# Mutating a nanobody against a Bacillota metallopeptidase family protein

The starting design is a 122-residue nanobody that sits with its CDR2 and CDR3 loops against a helix and a neighbouring strand of its target, a metallopeptidase family protein from Bacillota. All structures and binding outcomes here are computed predictions, not measurements.

Target sequence: MADKYGRLDEFEEILNEIYREVPEEFYEGLNLGVVIDEEVNYHPKGQDGDLINLGAYQRGPLGRGIIIYYGSFMELFGFLQREALKEEVRKTFIHELTHHRESLAHYADLEVEDAEFLKSYEEAKKL

Starting nanobody: QVQLQESGGGLVQAGGSLRLSCAASGTDFSRNAMGWYRQAPGKEREFVATILAAGSTNYADSVKGRFTISRDNAKNTVYLQMNSLKPEDTAVYYCAVSPRRVIFPSEGGLYWGQGTQVTVSS

Here is the predicted structure of the unmutated complex.
């Protein structure tokens, strides 16, 4: 399939380089992997597409994964040269990986702590 | 329908070499990650090596420096060159391909081959 921005292979190489920089232990529990999505991901609270998501951390019944949105990077940072683009990708990737580590710590707490905290949180969100 | 056909397994003495091949059919995987996994008796399946769509490679620590993954996109084929084989490498080796562009191979959502036995005698 045609890559309308022409940088997808470069983007994959950049992301793989960043992946290798992080100690393998930080990927524990990331069973859905790190996926490159070719599309632009618009934030649902954005107006006229002015909020664009660069990445996402997914957590659900099937497990935990990271998505990095290539289309989003090209729309916002497509003018950057490789090393500057890599720095922006690193910021997003580390942000999502931090979510993974925080989520694992929170999940472990829930296995030790009372489920009533979860109920209270969910009830407070219902308004 | 996607099919993966592995070949090249067999019995080899420790220190020997084998080359596994996996031909994919039913779709063009030149734009996707391909890889090898293995499962020893009584153990869970484990990652061995992957080659990304752009050509970068990743390896499990246990095989680094001994195994080399490669691909031939014209033949829709991935290879695993296994050198300096050890008895601990004895396993069924599975070819896998992701239908998505991934850096870290996910076992969920992969297409799997039937496996080829590699047995390394001491």
């Amino acid at each position: 399939m045609a890559d309308k921005y022409g940088r997808l292979d470069e983007f994959e190489e950049i992301l793989n380089e960043i992946y290798r920089e992080v100690p393998e232990e930080f990927y524990e529990g990331l069973n859905l992997g790190v996926v490159i999505d070719e599309e632009v991901n618009y934030h649902p609270k954005g107006q006229d597409g002015d909020l664009i998501n660069l990445g996402a951390y997914q957590r659900g019944p099937l497990g935990r994964g990271i998505i990095i949105y290539y289309g989003s990077f090209m729309e916002l940072f497509g003018f950057l040269q490789r090393e500057a683009l890599k720095e922006e990708v690193r910021k997003t990737f580390i942000h999502e990986l931090t979510h993974h580590r925080e989520s694992l710590a929170h999940y472990a707490d829930l296995e030790v702590e009372d489920a009533e905290f979860l109920k209270s949180y969910e009830e407070a969100k219902k308004l | 329908q996607v099919q993966l056909q592995e070949s090249g397994g067999g019995l080899v003495q420790a220190g020997g070499s084998l080359r596994l091949s996996c031909a994919a059919s039913g779709t063009d995987f030149s734009r996707n990650a391909m890889g090898w996994y293995r499962q020893a008796p009584g153990k869970e399946r484990e990652f061995v090596a992957t080659i990304l769509a752009a050509g970068s490679t990743n390896y499990a620590d246990s095989v680094k420096g001994r195994f080399t993954i490669s691909r031939d996109n014209a033949k829709n084929t991935v290879y695993l060159q296994m050198n300096s084989l050890k008895p601990e490498d004895t396993a069924v080796y599975y070819c896998a391909v992701s239908p998505r562009r991934v850096i870290f191979p996910s076992e969920g959502g992969l297409y799997w081959g039937q496996g080829t036995q590699v047995t390394v005698s001491s």

Numbering runs sequentially along each chain, with no antibody scheme, and residues belong to the nanobody unless marked as the target's.

CDR2 lies along the helix. L52 rests on target E12 and N16, the backbones of A53 and A54 hydrogen-bond to target E12, and N58 bonds to target N16 and R20. In CDR3, R101 forms salt bridges with target D9 and E12, while R101 and I103 pair backbone to backbone with target I36 and V34, respectively. Each variant is compared with the baseline, the best design so far.

1. What does N58Y+I103V+F104G+S106I do? Result: it ranks higher and becomes the baseline. Y58 keeps the hydrogen bond to target N16, loses the one to target R20, and lies against target N16, Y19 and R20. V103 keeps its strand pairing but no longer reaches target E12 or I36. G104 gives up the phenylalanine's packing, and I106 loses the serine's contacts with target N31 and L32. Meanwhile, S56 gains a bond to target N16 and P105 settles on target Y19. A better fit along the helix may outweigh the losses, though no single mutation can take the credit.

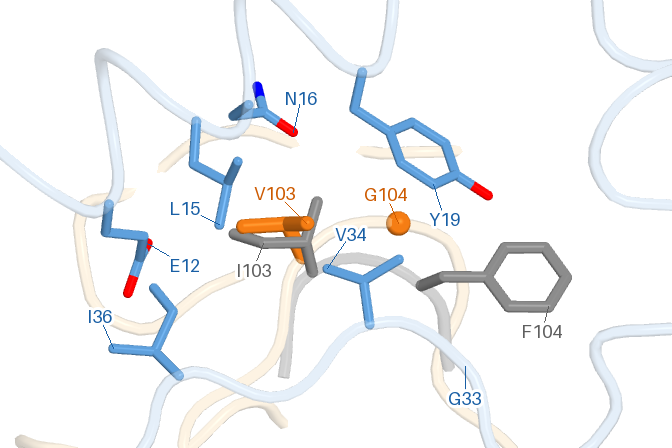
I103V and F104G near target L15, N16, Y19 and V34, with old side chains gray, new ones orange and target residues blue. Only one of the repeated predictions is pictured each time, with dashes for its possible hydrogen bonds; the text counts only contacts that most of the models share.

2. How does L52G+V103I fare? Result: it ranks lower than the new baseline. L52 leans on target E12 and N16, whereas glycine only grazes the former. I103 regains contact with target I36, but V102 loses target V35. Removing the leucine's packing plausibly costs more than the longer I103 returns.

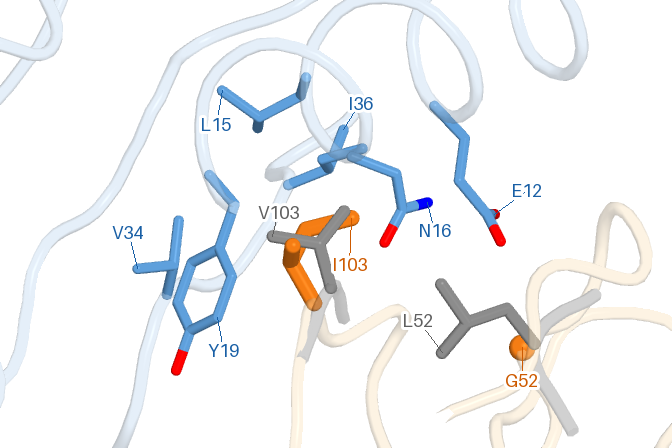
V103I and L52G with target E12, N16, V34 and I36.

3. What about R31K+Y58F+R100L+R101H? Result: the variant ranks far lower. It has no reliable placement, so only the old contacts can guide us. In the baseline, R31 forms a salt bridge with target E38, R100 rests on target V35, and R101 bridges target D9 and E12. Histidine, shorter and mostly neutral, is probably a poor partner for those two acids, and F58 lacks the tyrosine's hydroxyl.

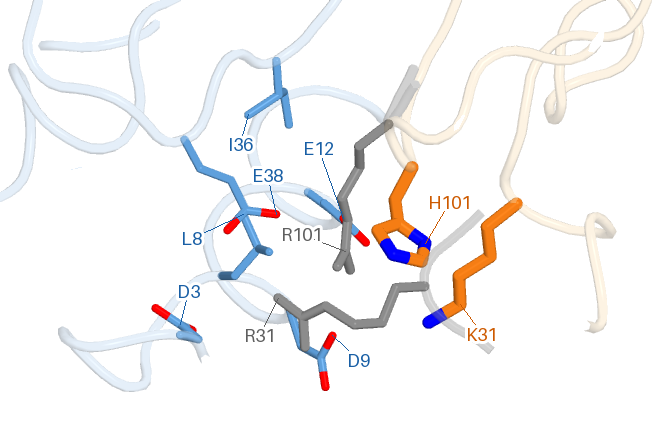
R101H and R31K with target D9, E12, I36 and E38.

4. Where does T57Q+G104I land? Result: far lower than the baseline. Q57 keeps the backbone bond to target R20. Where glycine makes little contact, I104 presses on target Y19 and G33, and V103 now reaches target I36. However, L52 loses target N16, A53 loses its bond to target E12, and V102 leaves target V35. Bulk at 104 may shift both loops out of place.

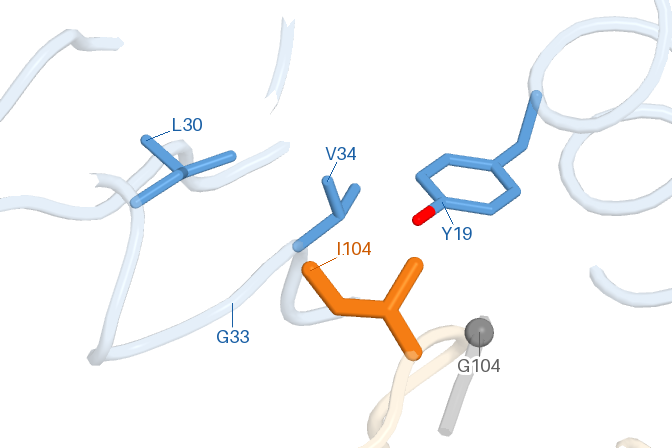
G104I with target Y19, L30, G33 and V34.

5. What comes of A54G+S56T+Y58H+R100H? Result: this set ranks far lower. G54 loses packing on target D9 and E12, T56 touches target N16 without the serine's hydrogen bond, and H58 retains only target Y19. L52 and A53 also shed helix contacts, while H100 still meets target V35. New backbone bonds from E107 and G108 to target N31 apparently cannot offset the thinner CDR2 interface.

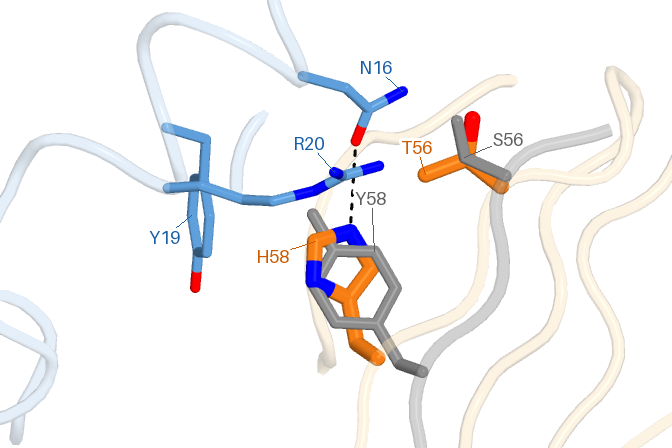
Y58H and S56T with target N16, Y19 and R20.

6. How does A53S+Y58H compare? Result: it also ranks far lower. S53 preserves the backbone bond to target E12, though neighbouring A54 stops packing there. H58 still bonds to target N16 and touches target Y19, but lacks the tyrosine's packing against target N16 and R20. This suggests that the larger ring's coverage matters, although A53S may share the blame.

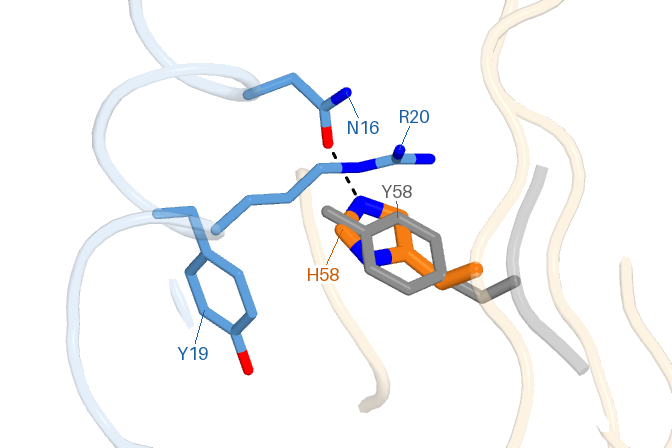
Y58H with target N16, Y19 and R20.

7. What happens with L52I+S56E+R100D+P105L? Result: the ranking is far lower. No dependable pose emerges. The original residues touch target E12, N16, V35 and Y19, so much of the site is disturbed at once. Adding two acids and removing an arginine may also create repulsion near an already acidic surface.

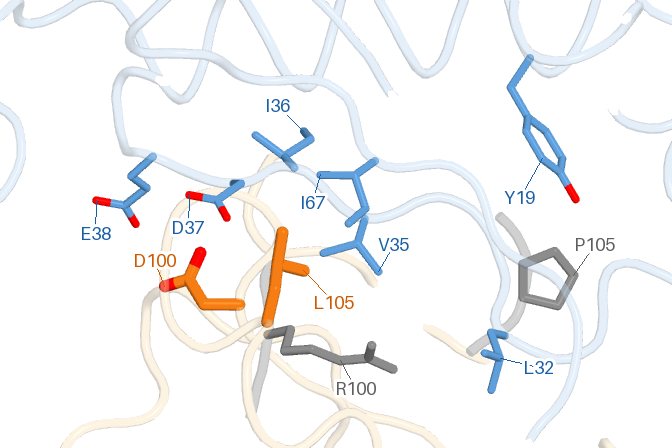
P105L and R100D, laid onto the baseline's pose, with target Y19, V35, D37 and E38.

8. What is the effect of P105V+G108P? Result: the pair ranks far lower. P108 gains packing on target N31 and L32, a loop that glycine hardly reaches. But V105 only brushes target Y19, where the proline rests, and A53 loses its bond to target E12. Trading helix contacts for loop contacts seems unfavorable, and moving a proline may also reshape CDR3.

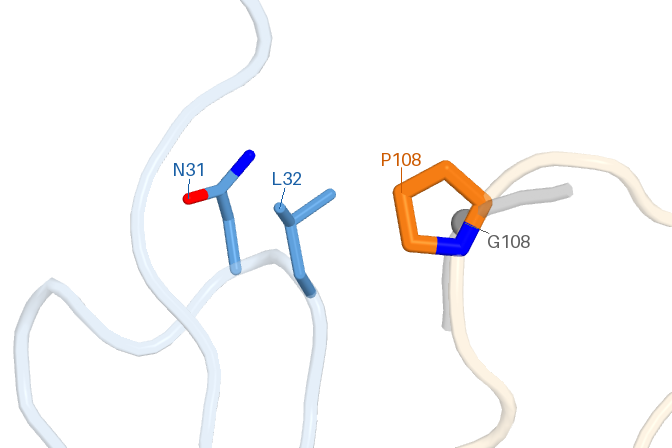
G108P with target N31 and L32.

9. How does R31K+L52W+R100I+V103P do? Result: it comes out far lower. Its position on the target is uncertain. In the baseline, V103 pairs with the backbone of target V34, and proline, lacking an amide hydrogen, could break that pairing. Tryptophan might also crowd target E12 and N16, while the other mutations alter the partners of target E38 and V35.

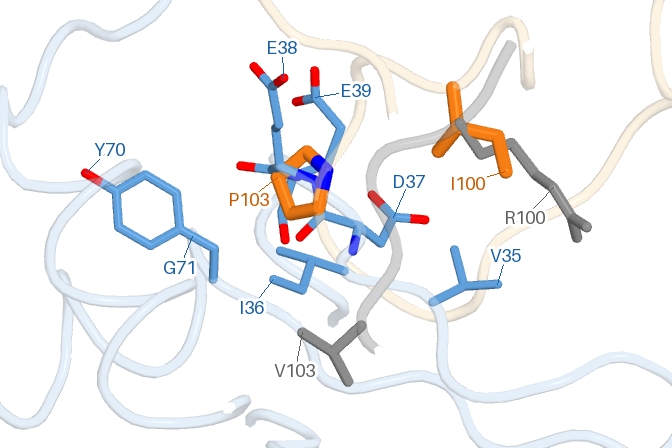
V103P and R100I, laid onto the baseline's pose, with target V35, I36, D37 and E38.

10. What does L52F+S56N+Y58L+R101K bring? Result: a far lower rank. The complex cannot be modelled with confidence. All three CDR2 mutations replace residues that touch target N16. Lysine keeps the charge at 101 but lacks arginine's broad guanidinium group, which may be needed to span target D9 and E12.

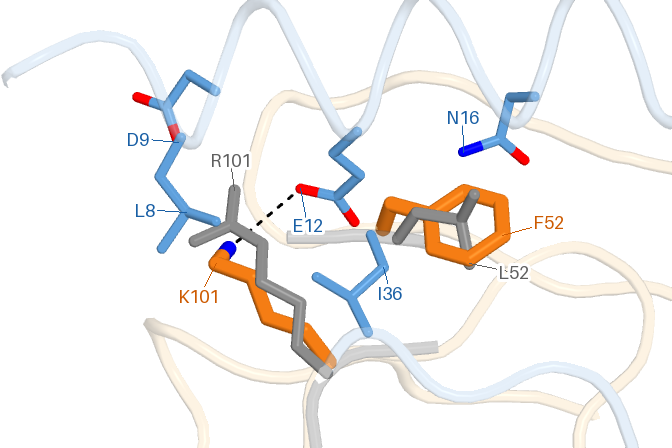
R101K and L52F with target D9, E12, N16 and I36.

11. What about Y58A+R101S? Result: this variant ranks far lower. It too lacks a trustworthy pose. Alanine cannot cover target N16, Y19 and R20 as tyrosine does, and serine cannot form salt bridges with target D9 and E12. The nanobody probably loses its footing at both ends of the helical patch.

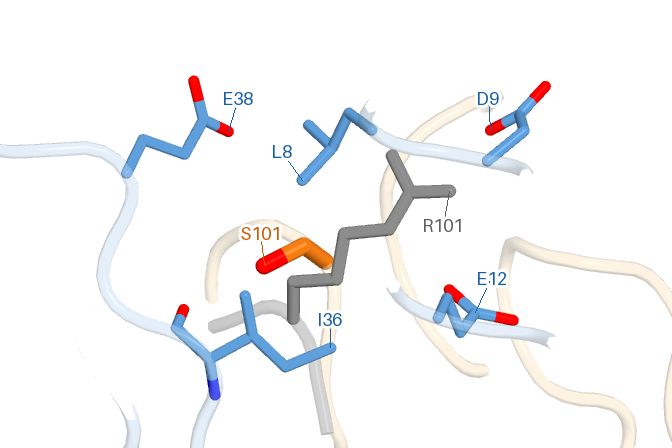
R101S, laid onto the baseline's pose, with target L8, D9, E12 and I36.

12. Where does G55R+Y58F+R100N+R101Y stand? Result: far lower than the baseline. With no clear placement, its new contacts are unknown. The arginines that meet target V35, D9 and E12 become neutral, and Y58 loses its hydroxyl. A new arginine at 55, where glycine just skims target E12, does not rescue the combination.

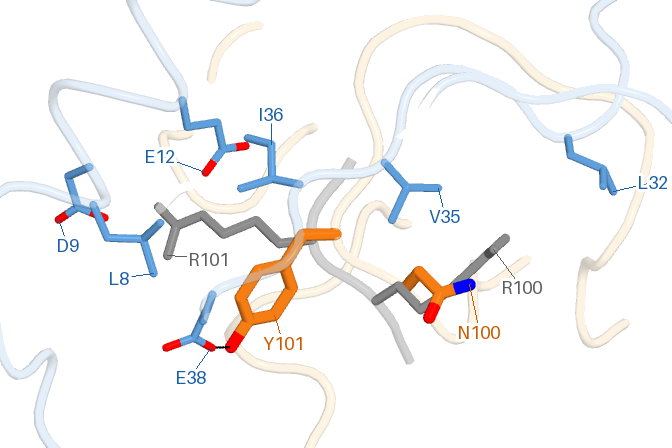
R101Y and R100N with target D9, E12, V35 and I36.

13. How does G104F+I106S+G108A+G109L fare? Result: it ranks far lower. The restored F104 lies on target Y19, S106 recovers target N31 and L32, and L109 adds contact with target L32, while A108 stays marginal. Yet Y58 and P105 both lose target Y19, and A53 loses its bond to target E12. The phenylalanine may compete with Y58 and P105 for the same ring.

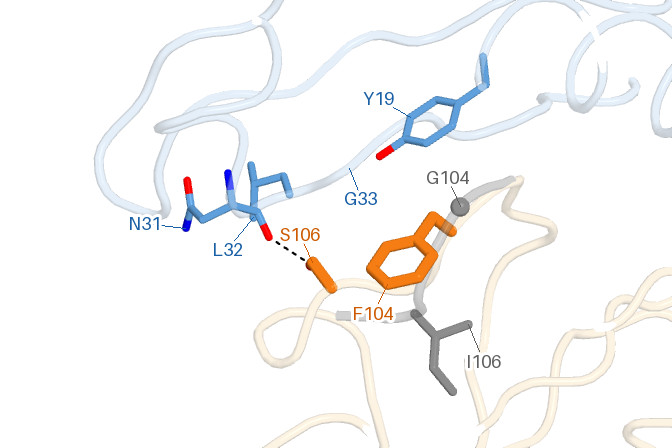
G104F and I106S with target Y19, N31, L32 and G33.

14. What follows from A53R+S56Y+Y58F+R101V? Result: the design ranks far lower. No convincing binding mode is predicted. Valine cannot replace the salt bridges of R101, F58 drops a hydroxyl, and large residues at 53 and 56 may not fit where small ones bond to target E12 and N16.

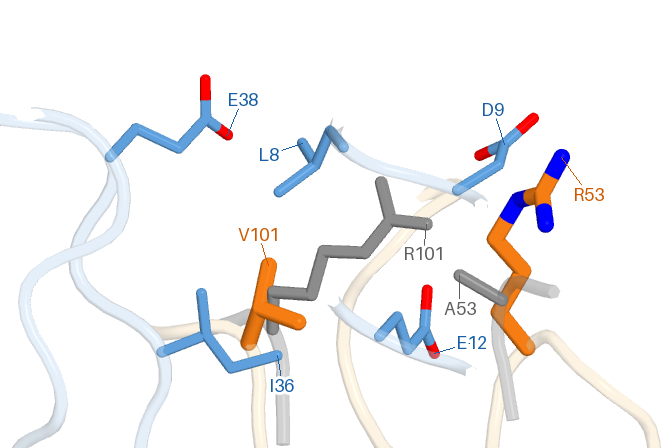
R101V and A53R with target L8, D9, E12 and I36.

15. What does M34L+S56G do? Result: it ranks higher, and both mutations enter the baseline. Neither methionine nor leucine at 34 makes lasting contact with the target. G56 gives up the serine's hydrogen bond and only brushes target N16 and R20, while the backbone of G104 gains a bond to target N16. Removing the serine may free that asparagine for CDR3, but an indirect effect of M34L cannot be excluded.

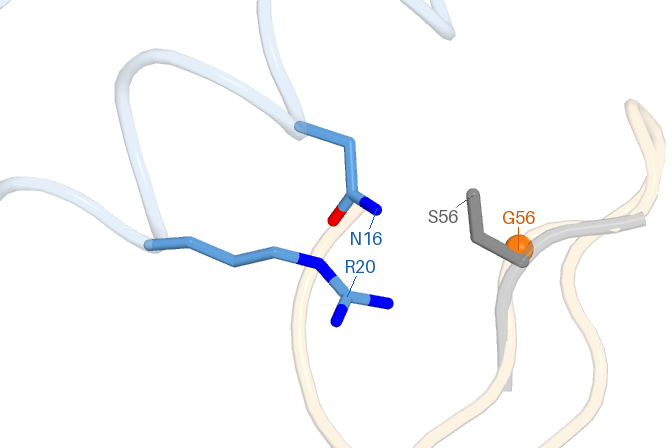
S56G with target N16 and R20.

The best design overall is variant 15, which carries M34L+S56G+N58Y+I103V+F104G+S106I. It ranks far higher than the start, and its interface is predicted with confidence.

Final nanobody: QVQLQESGGGLVQAGGSLRLSCAASGTDFSRNALGWYRQAPGKEREFVATILAAGGTYYADSVKGRFTISRDNAKNTVYLQMNSLKPEDTAVYYCAVSPRRVVGPIEGGLYWGQGTQVTVSS

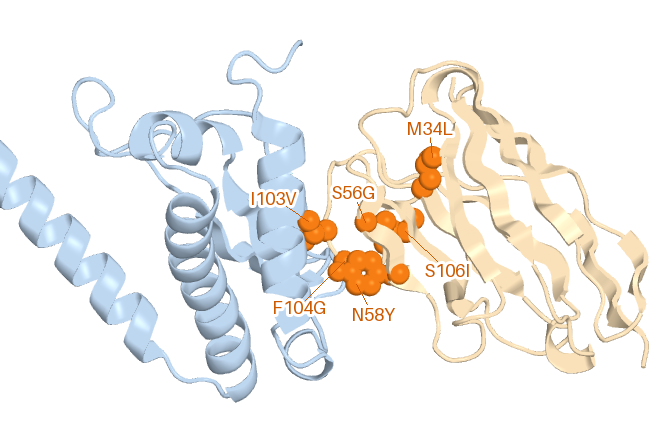
The final complex, with the target pale blue, the nanobody pale orange and side chains that differ from the start as orange spheres.

So what does this target want from a binder? The predictions favor an arginine at 101 for target D9 and E12, and a tyrosine at 58 spread across target N16, Y19 and R20. Every variant that replaces either ranks far lower, although always with other mutations, and R101 is never changed without Y58. Along the strand, the favored design pairs the backbones of R101 and V103 with target I36 and V34, with a branched hydrophobic side chain at 103 and with R100 and V102 against target V35.

Around that core, the predictions favor leucine at 52 on target N16, proline at 105 on target Y19, and arginine at 31 for target E38. Small residues suit the spots nearest the helix: alanines at 53 and 54, whose backbones bond to target E12, and glycines at 56 and 104. The rankings argue against bulk at 104 and against giving up helix contacts to reach target N31 and L32. More tentatively, they also discourage proline at 103 and added acids facing this acidic site.